A nanobody that binds this face of a bacterial anti-sigma factor antagonist has a mixed surface to satisfy. Its helices expose leucine, valine, isoleucine and phenylalanine beside serines and charged residues, so covering nonpolar carbon risks burying polar groups without partners. Every structure and binding effect described here is computed, not measured.

Target sequence: MEIVTKKEKGAVVVLLNGKLDAGSSPELEKEIDKIAAEGEKHLILDLAQLSYISSAGLRVILAGSKKLKNKQGSLYVSALGSMVREVFEVSGFSSIIPIFPSSDEALKKIG

Starting nanobody: QVQLVESGGGLVQPGRSLRLSCAASGYTIDLAQTAWYRQAPGKQRELVASIKPFIGTSYADSVKGRFTISRDNGKNTVYLQMNSLKPEDTAVYYCNVANGRYWGQGTQVTVSS

Backbone model:
């Protein structure tokens, strides 16, 4: 899995390319921890190029959301493909994590 | 083909207990939100209890402390333990899996003297 981090005005956008599973989840966890430690409060996970998410991936996203809430910020998710959106919907995760059609829409809401 | 089969309903006296089961086939519940709803005559279906994976459980105020939702992923089954039953708990209880996507046919619970 490839991770690309971009700083924007008011938030950090983290793009994921590939699969978020037990093997790749520690890499995302480290990136979220780094971003939070640098004092960023708003993090957008852009999932446009994410083809798969496992239980381990969902747990990392939930943990990241809690971490940013503790710093009075938030974790947002954008650009869900149909398969990943299905997982978020059936798990009930969509009622807890703010979801946007695109990172641009999420940035407008934050800023 | 997804099927949800509820069981464990019946007629009981106030203060007694029942345990509802919902066995799922054709769908693995591990990552799915699971829930119990109920519908009393003349009323709308209401949420009783739910499990969101990795997040936790929630309960309607009217059943807190008396009802417990649980599940056994190995048996692909969702449970509702109903203690200290009251006449107001009389309803058809429906199992729900995958956040509204799949529903059972319902099991009747009647609490009456």
């Amino acid at each position: 899995m490839e991770i690309v981090t971009k700083k924007e005005k008011g938030a950090v956008v983290v793009l994921l390319n590939g699969k978020l599973d037990a093997g790749s989840s520690p890499e995302l966890e480290k990136e979220i921890d780094k971003i939070a430690a640098e004092g960023e409060k708003h993090l957008i996970l852009d999932l446009a190029q994410l083809s798969y998410i496992s239980s381990a991936g969902l747990r990392v996203i939930l943990a990241g959301s809690k971490k940013l809430k503790n710093k009075q910020g938030s974790l947002y998710v954008s650009a869900l493909g149909s398969m990943v959106r299905e997982v978020f919907e059936v798990s009930g995760f969509s009622s807890i994590i703010p979801i946007f059609p695109s990172s641009d829409e999420a940035l407008k809401k934050i800023g | 083909q997804v099927q949800l089969v509820e069981s464990g309903g019946g007629l009981v006296q106030p203060g007694r207990s029942l345990r509802l089961s919902c066995a799922a086939s054709g769908y693995t519940i591990d990552l799915a939100q699971t829930a119990w709803y109920r519908q009393a005559p003349g009323k709308q279906r209401e949420l009783v209890a739910s499990i969101k994976p990795f997040i936790g459980t929630s309960y309607a105020d009217s059943v807190k402390g008396r009802f417990t939702i649980s599940r056994d992923n190995g048996k692909n089954t969702v449970y509702l333990q109903m203690n200290s039953l009251k006449p107001e708990d009389t309803a058809v209880y429906y199992c729900n899996v995958a956040n509204g996507r799949y529903w059972g046919q319902g099991t009747q619970v009647t609490v009456s003297s």

Numbering runs sequentially along each chain and follows no antibody scheme. At the start, the binder's CDR2 lies against target L58, L62, F93 and I96, while CDR1 and CDR3 meet target V90 and its neighbors. Substitutions are always in the binder, and each step is compared with the parent sequence, the best design so far.

The first step makes T28S and K52I. T28 has no stable contact, and K52 rests on target G92. The variant is predicted to engage the target far more strongly and becomes the parent sequence. S28 stays free, while I52 adds target F93 and I96, and binder L31 gains target L58. Isoleucine probably suits this nonpolar patch better than charged lysine, though neither substitution is tested alone.

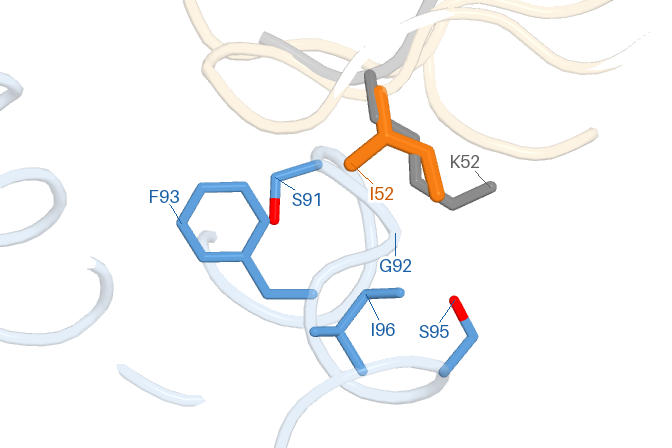
K52I beside target G92, F93 and I96, with the old side chain gray, the new one orange and target residues blue. Each close-up shows one of several predicted models, with close polar atoms joined by dashes; the text follows the consensus of the predictions, so the two can differ.

F54H and R101S replace a ring lying across target S55, L58, R59, L62 and F93 and an arginine salt-bridged to target E86 and E89. Predicted binding is far worse than the parent's. No reliable pose emerges; losing nonpolar surface and charge together may be responsible.

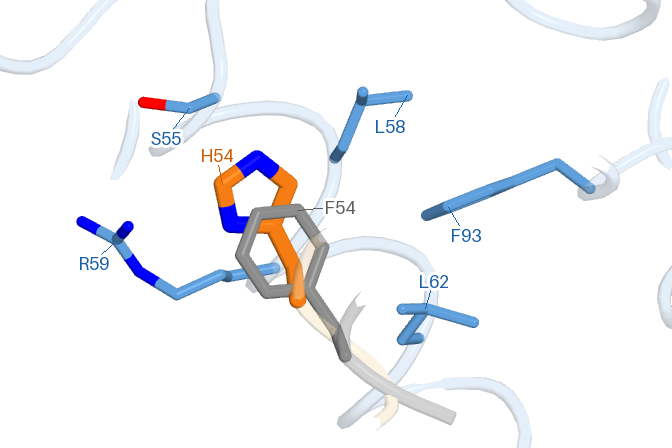
F54H with target S55, L58, R59, L62 and F93.

P53S changes a contact with target S91, and R101H changes the partner of the target glutamates. Affinity is estimated to be lower than the parent's. S53 holds no contact, H101 only grazes target V90, and binder L31 leaves target L58. Mostly neutral histidine is probably a poor replacement for a cation.

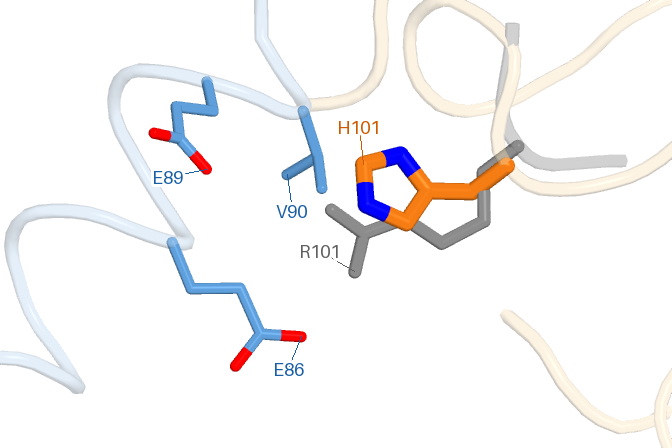
R101H with target E86, E89 and V90.

In the next step, A32R replaces an alanine that brushes target V90 and S91, and R101K replaces the salt-bridging arginine. The variant is predicted to bind about as strongly as the parent, which stays. R32 rests on target V90, and K101 keeps the bridge to target E86. Retaining the charge may suffice, although contacts with target E89, L58 and S91 lapse.

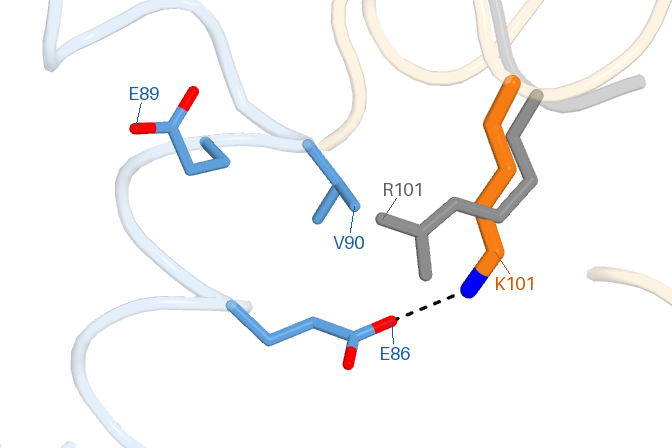
R101K with target E86, E89 and V90.

L31T alters a leucine touching target S55 and L58, while R101N alters the arginine at target E86 and E89. Computed binding is far worse than the parent's. T31 reaches only target S55, and N101 merely skims target V90. Shorter reach and lost charge plausibly both contribute.

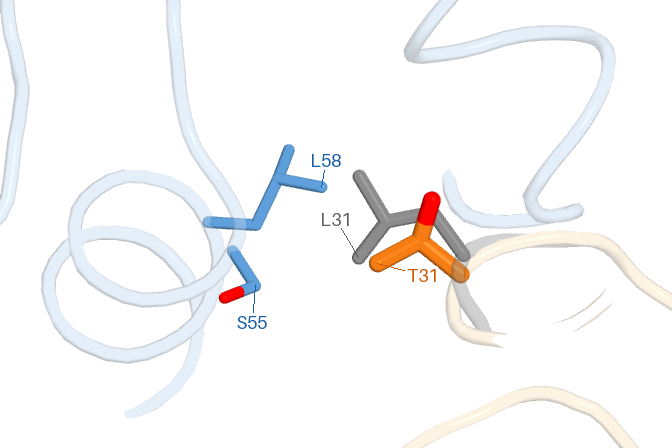
L31T with target S55 and L58.

L31M and F54Y change the residues that share target S55 and L58. Estimated affinity is close to that of the parent, which is retained. M31 preserves leucine's contacts. Y54 gives up target L58, L62 and F93 but hydrogen-bonds to target R59, which may compensate.

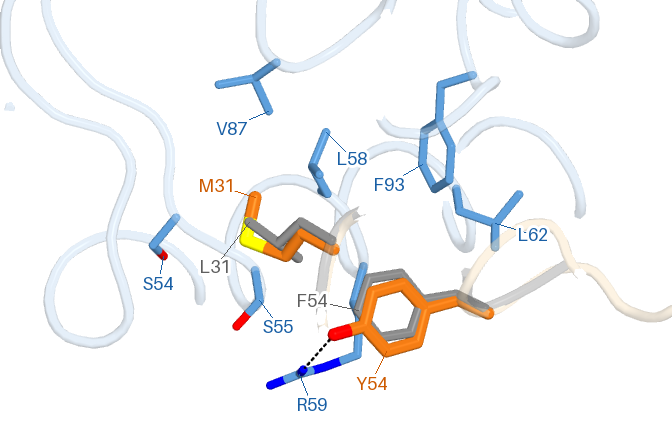
F54Y and L31M near target S55, L58, R59, L62 and F93.

Q33N shortens a residue that touches target S91 and shares a backbone hydrogen bond with target V90; I52V trims the contact with target G92, F93 and I96. The variant is predicted to engage less strongly than the parent. N33 keeps its contacts, but V52 retains only target F93, suggesting that isoleucine's extra carbon matters.

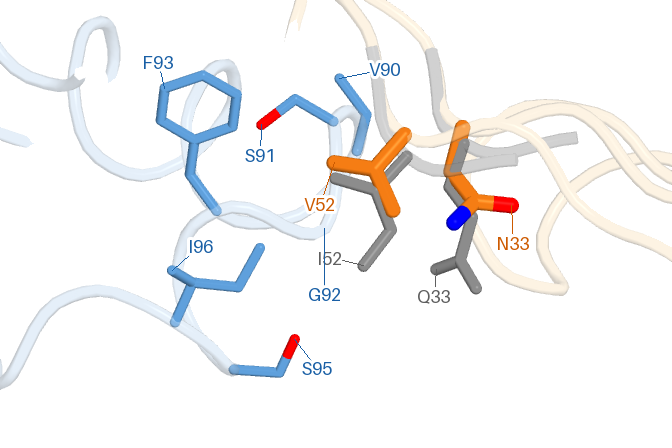
I52V and Q33N near target V90, S91, G92, F93 and I96.

L31M returns with A32I, changing the leucine on target S55 and L58 and the alanine near target V90 and S91. Modelled binding is worse than the parent's. M31 holds its contacts and I32 meets target V90, but binder P53 and N99 lose their packing. Since arginine was tolerated at 32, branching may matter more than size.

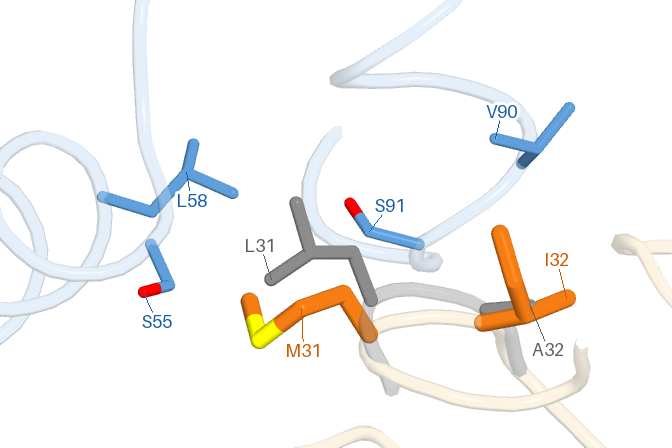
L31M and A32I with target S55, L58, V90 and S91.

Y27R and P53F replace a tyrosine grazing target V90 and the proline on target S91. Estimated affinity is lower than the parent's. R27 forms a salt bridge with target E86, and F53 reaches target S55, L58 and R59. However, binder L31 loses target L58 and binder N99 loses target V90, so the new contacts may displace established ones.

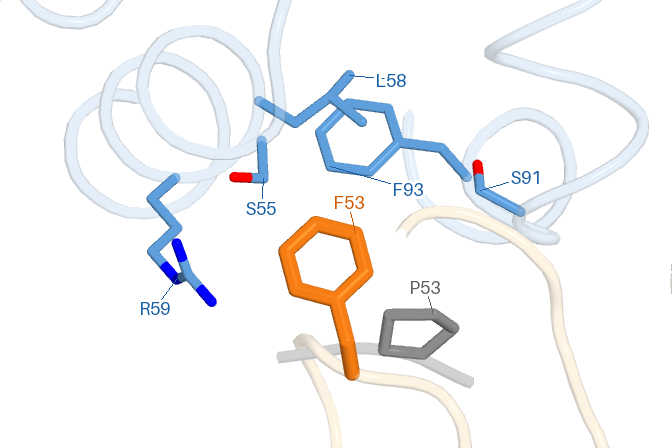
P53F among target S55, L58, R59, S91 and F93.

L31Q and A98H change the leucine on target S55 and L58 and an alanine lying against target V90. The variant is predicted to engage far less strongly than the parent. Its placement is uncertain; a polar amide at 31 or crowding at 98 could be the cause.

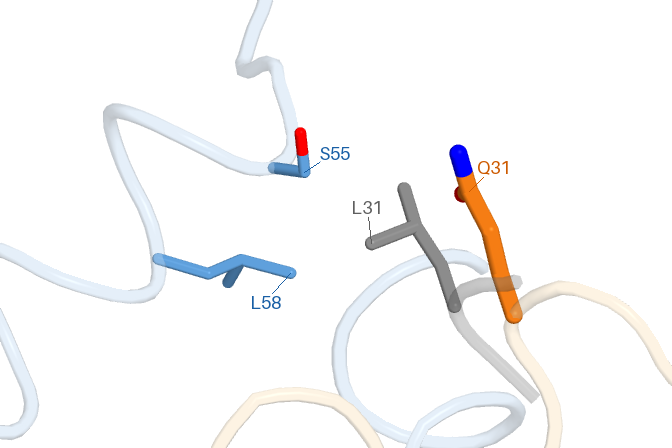
L31Q with target S55 and L58.

P53E replaces the proline on target S91, and R101L the arginine at target E86 and E89. Predicted binding is worse than the parent's. E53 just brushes target F93, and L101 finds no lasting partner. Leucine cannot pair with carboxylates, which likely contributes.

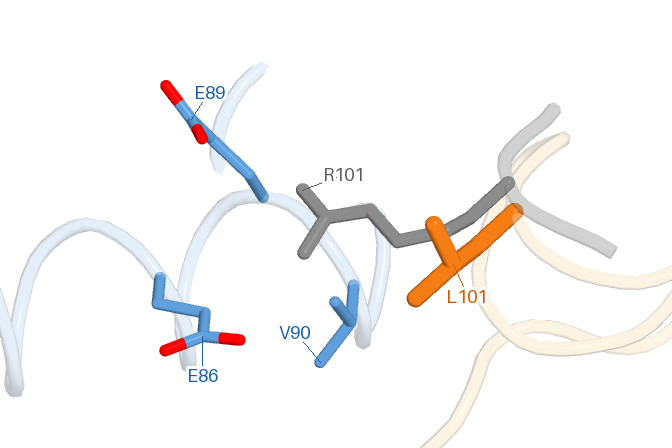
R101L with target E86, E89 and V90.

D30P and R101P put proline in place of an aspartate without stable contacts and the salt-bridging arginine. Affinity is estimated to be far below the parent's. The model settles on no dependable pose, and backbone strain may compound the loss of charge.

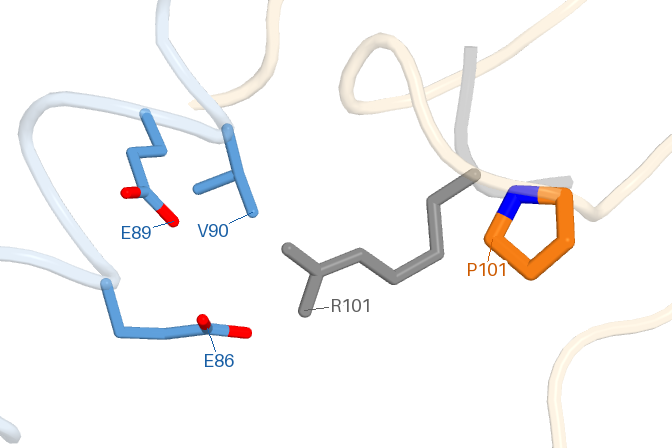
R101P laid onto the parent's pose, with target E86, E89 and V90.

P53I and F54V alter the proline on target S91 and the ring spanning target S55 to F93. The variant is predicted to bind about as strongly as the parent, which stays. I53 lightly touches target S55, L58 and S91, and V54 keeps target L58, R59 and F93, while binder L31 loses target L58. Added bulk at 53 may offset the smaller residue at 54.

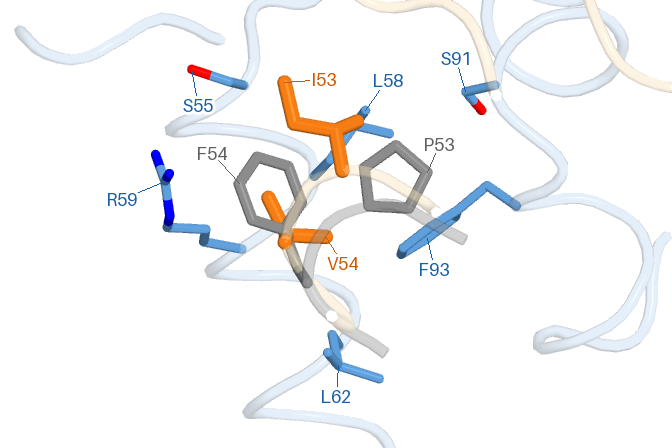
F54V and P53I with target S55, L58, R59, L62, S91 and F93.

Q33K changes the glutamine at target V90 and S91, and I55V shortens a residue touching target L62 and I96. Computed binding is better, and this variant becomes the parent sequence. K33 keeps the backbone hydrogen bond and extends its packing to target G92. V55 retains only target L62, and binder P53 loosens from target S91. Lysine's longer chain may explain the gain, but its effect is not isolated.

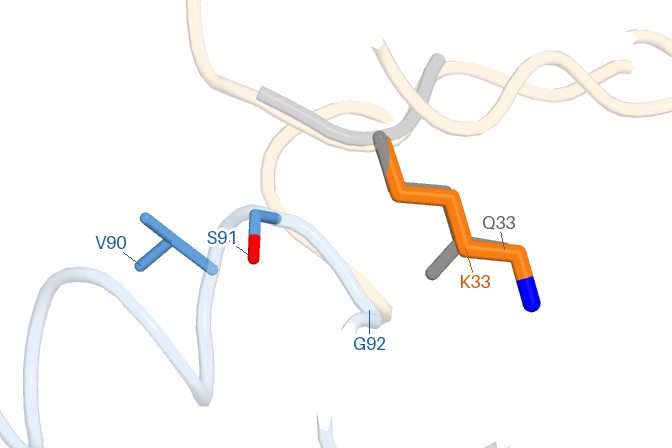
Q33K with target V90, S91 and G92.

D30S and T57S change residues with no stable target contact. Estimated affinity is close to that of the new parent, which is kept. Binder P53 regains target S91, but neither serine engages the target, probably explaining the indifference.

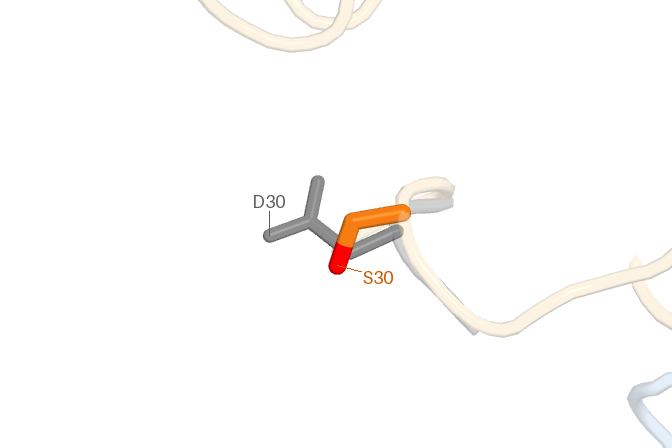
D30S, with no target residue close enough to draw.

I52V and R101N together alter the isoleucine on target F93 and I96 and the arginine at target E86 and E89. The variant is predicted to engage far less strongly than the parent. V52 loses target I96, and N101 only grazes target V90. As in their earlier pairings, reduced packing and lost charge are the likely costs.

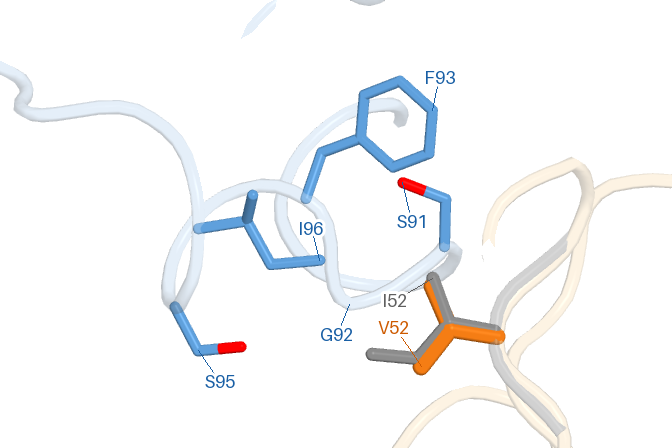
I52V near target G92, F93 and I96.

P53V replaces a proline now skimming target L62, S91 and F93. N99R replaces an asparagine that rests on target V90 and hydrogen-bonds to the backbone of target E89. Modelled binding is far worse than the parent's. V53 remains marginal; R99 keeps asparagine's contacts, touches target G92 and hydrogen-bonds to target S94, while binder K33 loses target G92. These contacts do not explain so large a drop.

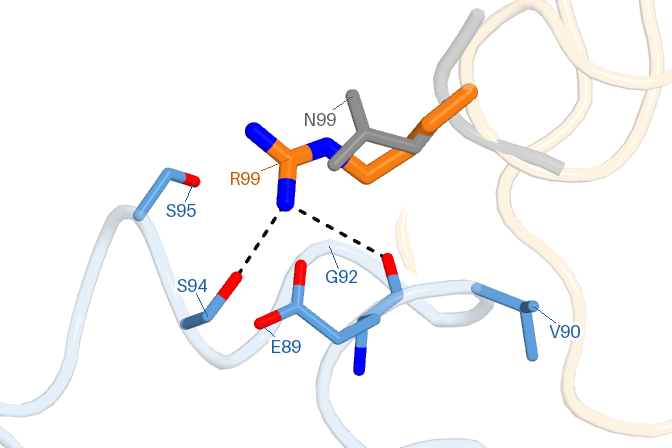
N99R with target E89, V90, G92 and S94.

A98V enlarges the alanine on target V90, and R101G removes the side chain paired with target E86 and E89. Estimated affinity is far lower than the parent's. No trustworthy pose results. Lost charge fits the earlier pattern, leaving valine's own effect unknown.

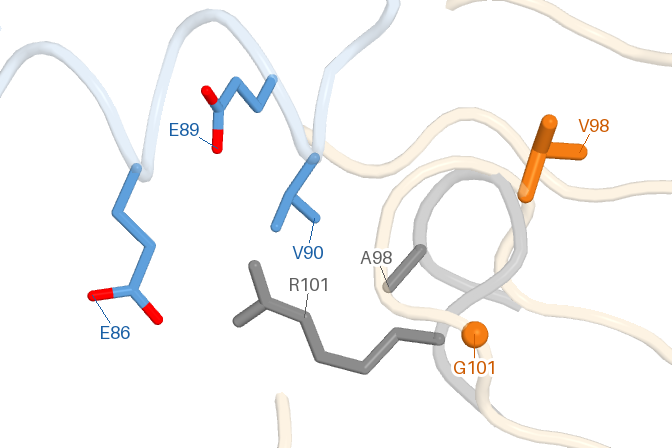
R101G and A98V with target E86, E89 and V90.

Y27R and V55P replace the tyrosine near target V90 and the valine on target L62. The variant is predicted to engage far less strongly than the parent. R27 only brushes target V90, and P55 skims target L62 and K66. Binder P53 regains target S91, but binder I52 loses target F93, suggesting that proline distorts CDR2.

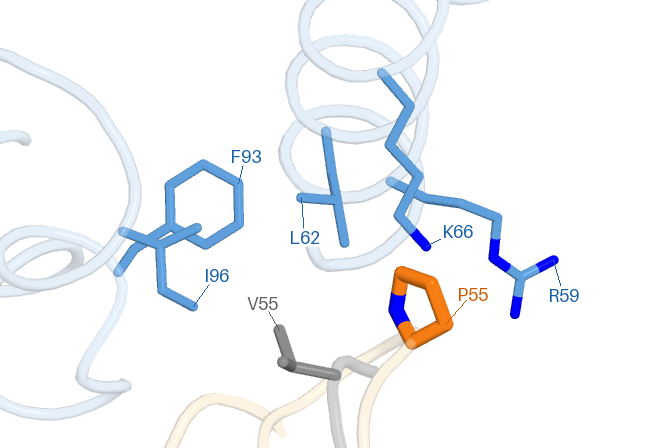
V55P near target R59, L62, K66, F93 and I96.

The best design overall carries T28S, Q33K, K52I and I55V. It is predicted to bind far better than the start, with moderate confidence in the modelled interface.

Final nanobody: QVQLVESGGGLVQPGRSLRLSCAASGYSIDLAKTAWYRQAPGKQRELVASIIPFVGTSYADSVKGRFTISRDNGKNTVYLQMNSLKPEDTAVYYCNVANGRYWGQGTQVTVSS

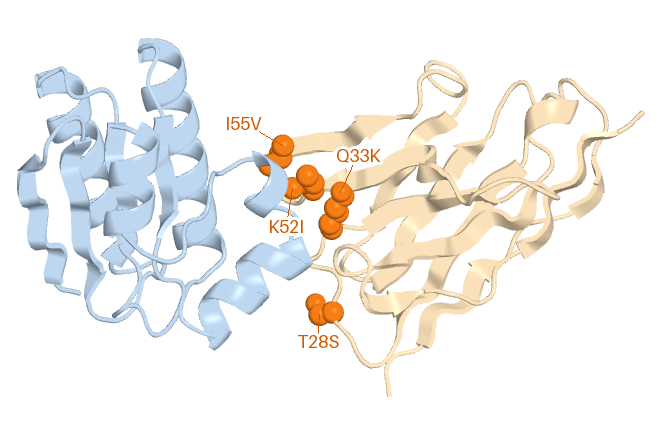
The final complex, with the target pale blue, the binder pale orange and side chains that differ from the start as orange spheres.

For this target, the predictions favor nonpolar coverage of the helices with a positive charge alongside. Because substitutions came in pairs, each preference is an inference. Binder position 52 favors isoleucine against target F93 and I96, position 31 leucine or perhaps methionine against target L58, and position 55 an aliphatic residue on target L62. Position 54 needs a largely nonpolar side chain: phenylalanine, or tyrosine or valine in the pairings tried. Around target V90, the favored arrangement is lysine at 33 with its backbone hydrogen bond, a small residue at 98 and asparagine at 99. Position 101 should be arginine or possibly lysine, facing target E86 and E89, since every variant without that charge has weaker predicted binding. The predictions also discourage shortening 52, placing polar residues at 31, enlarging 98 or 99, and introducing proline at 55.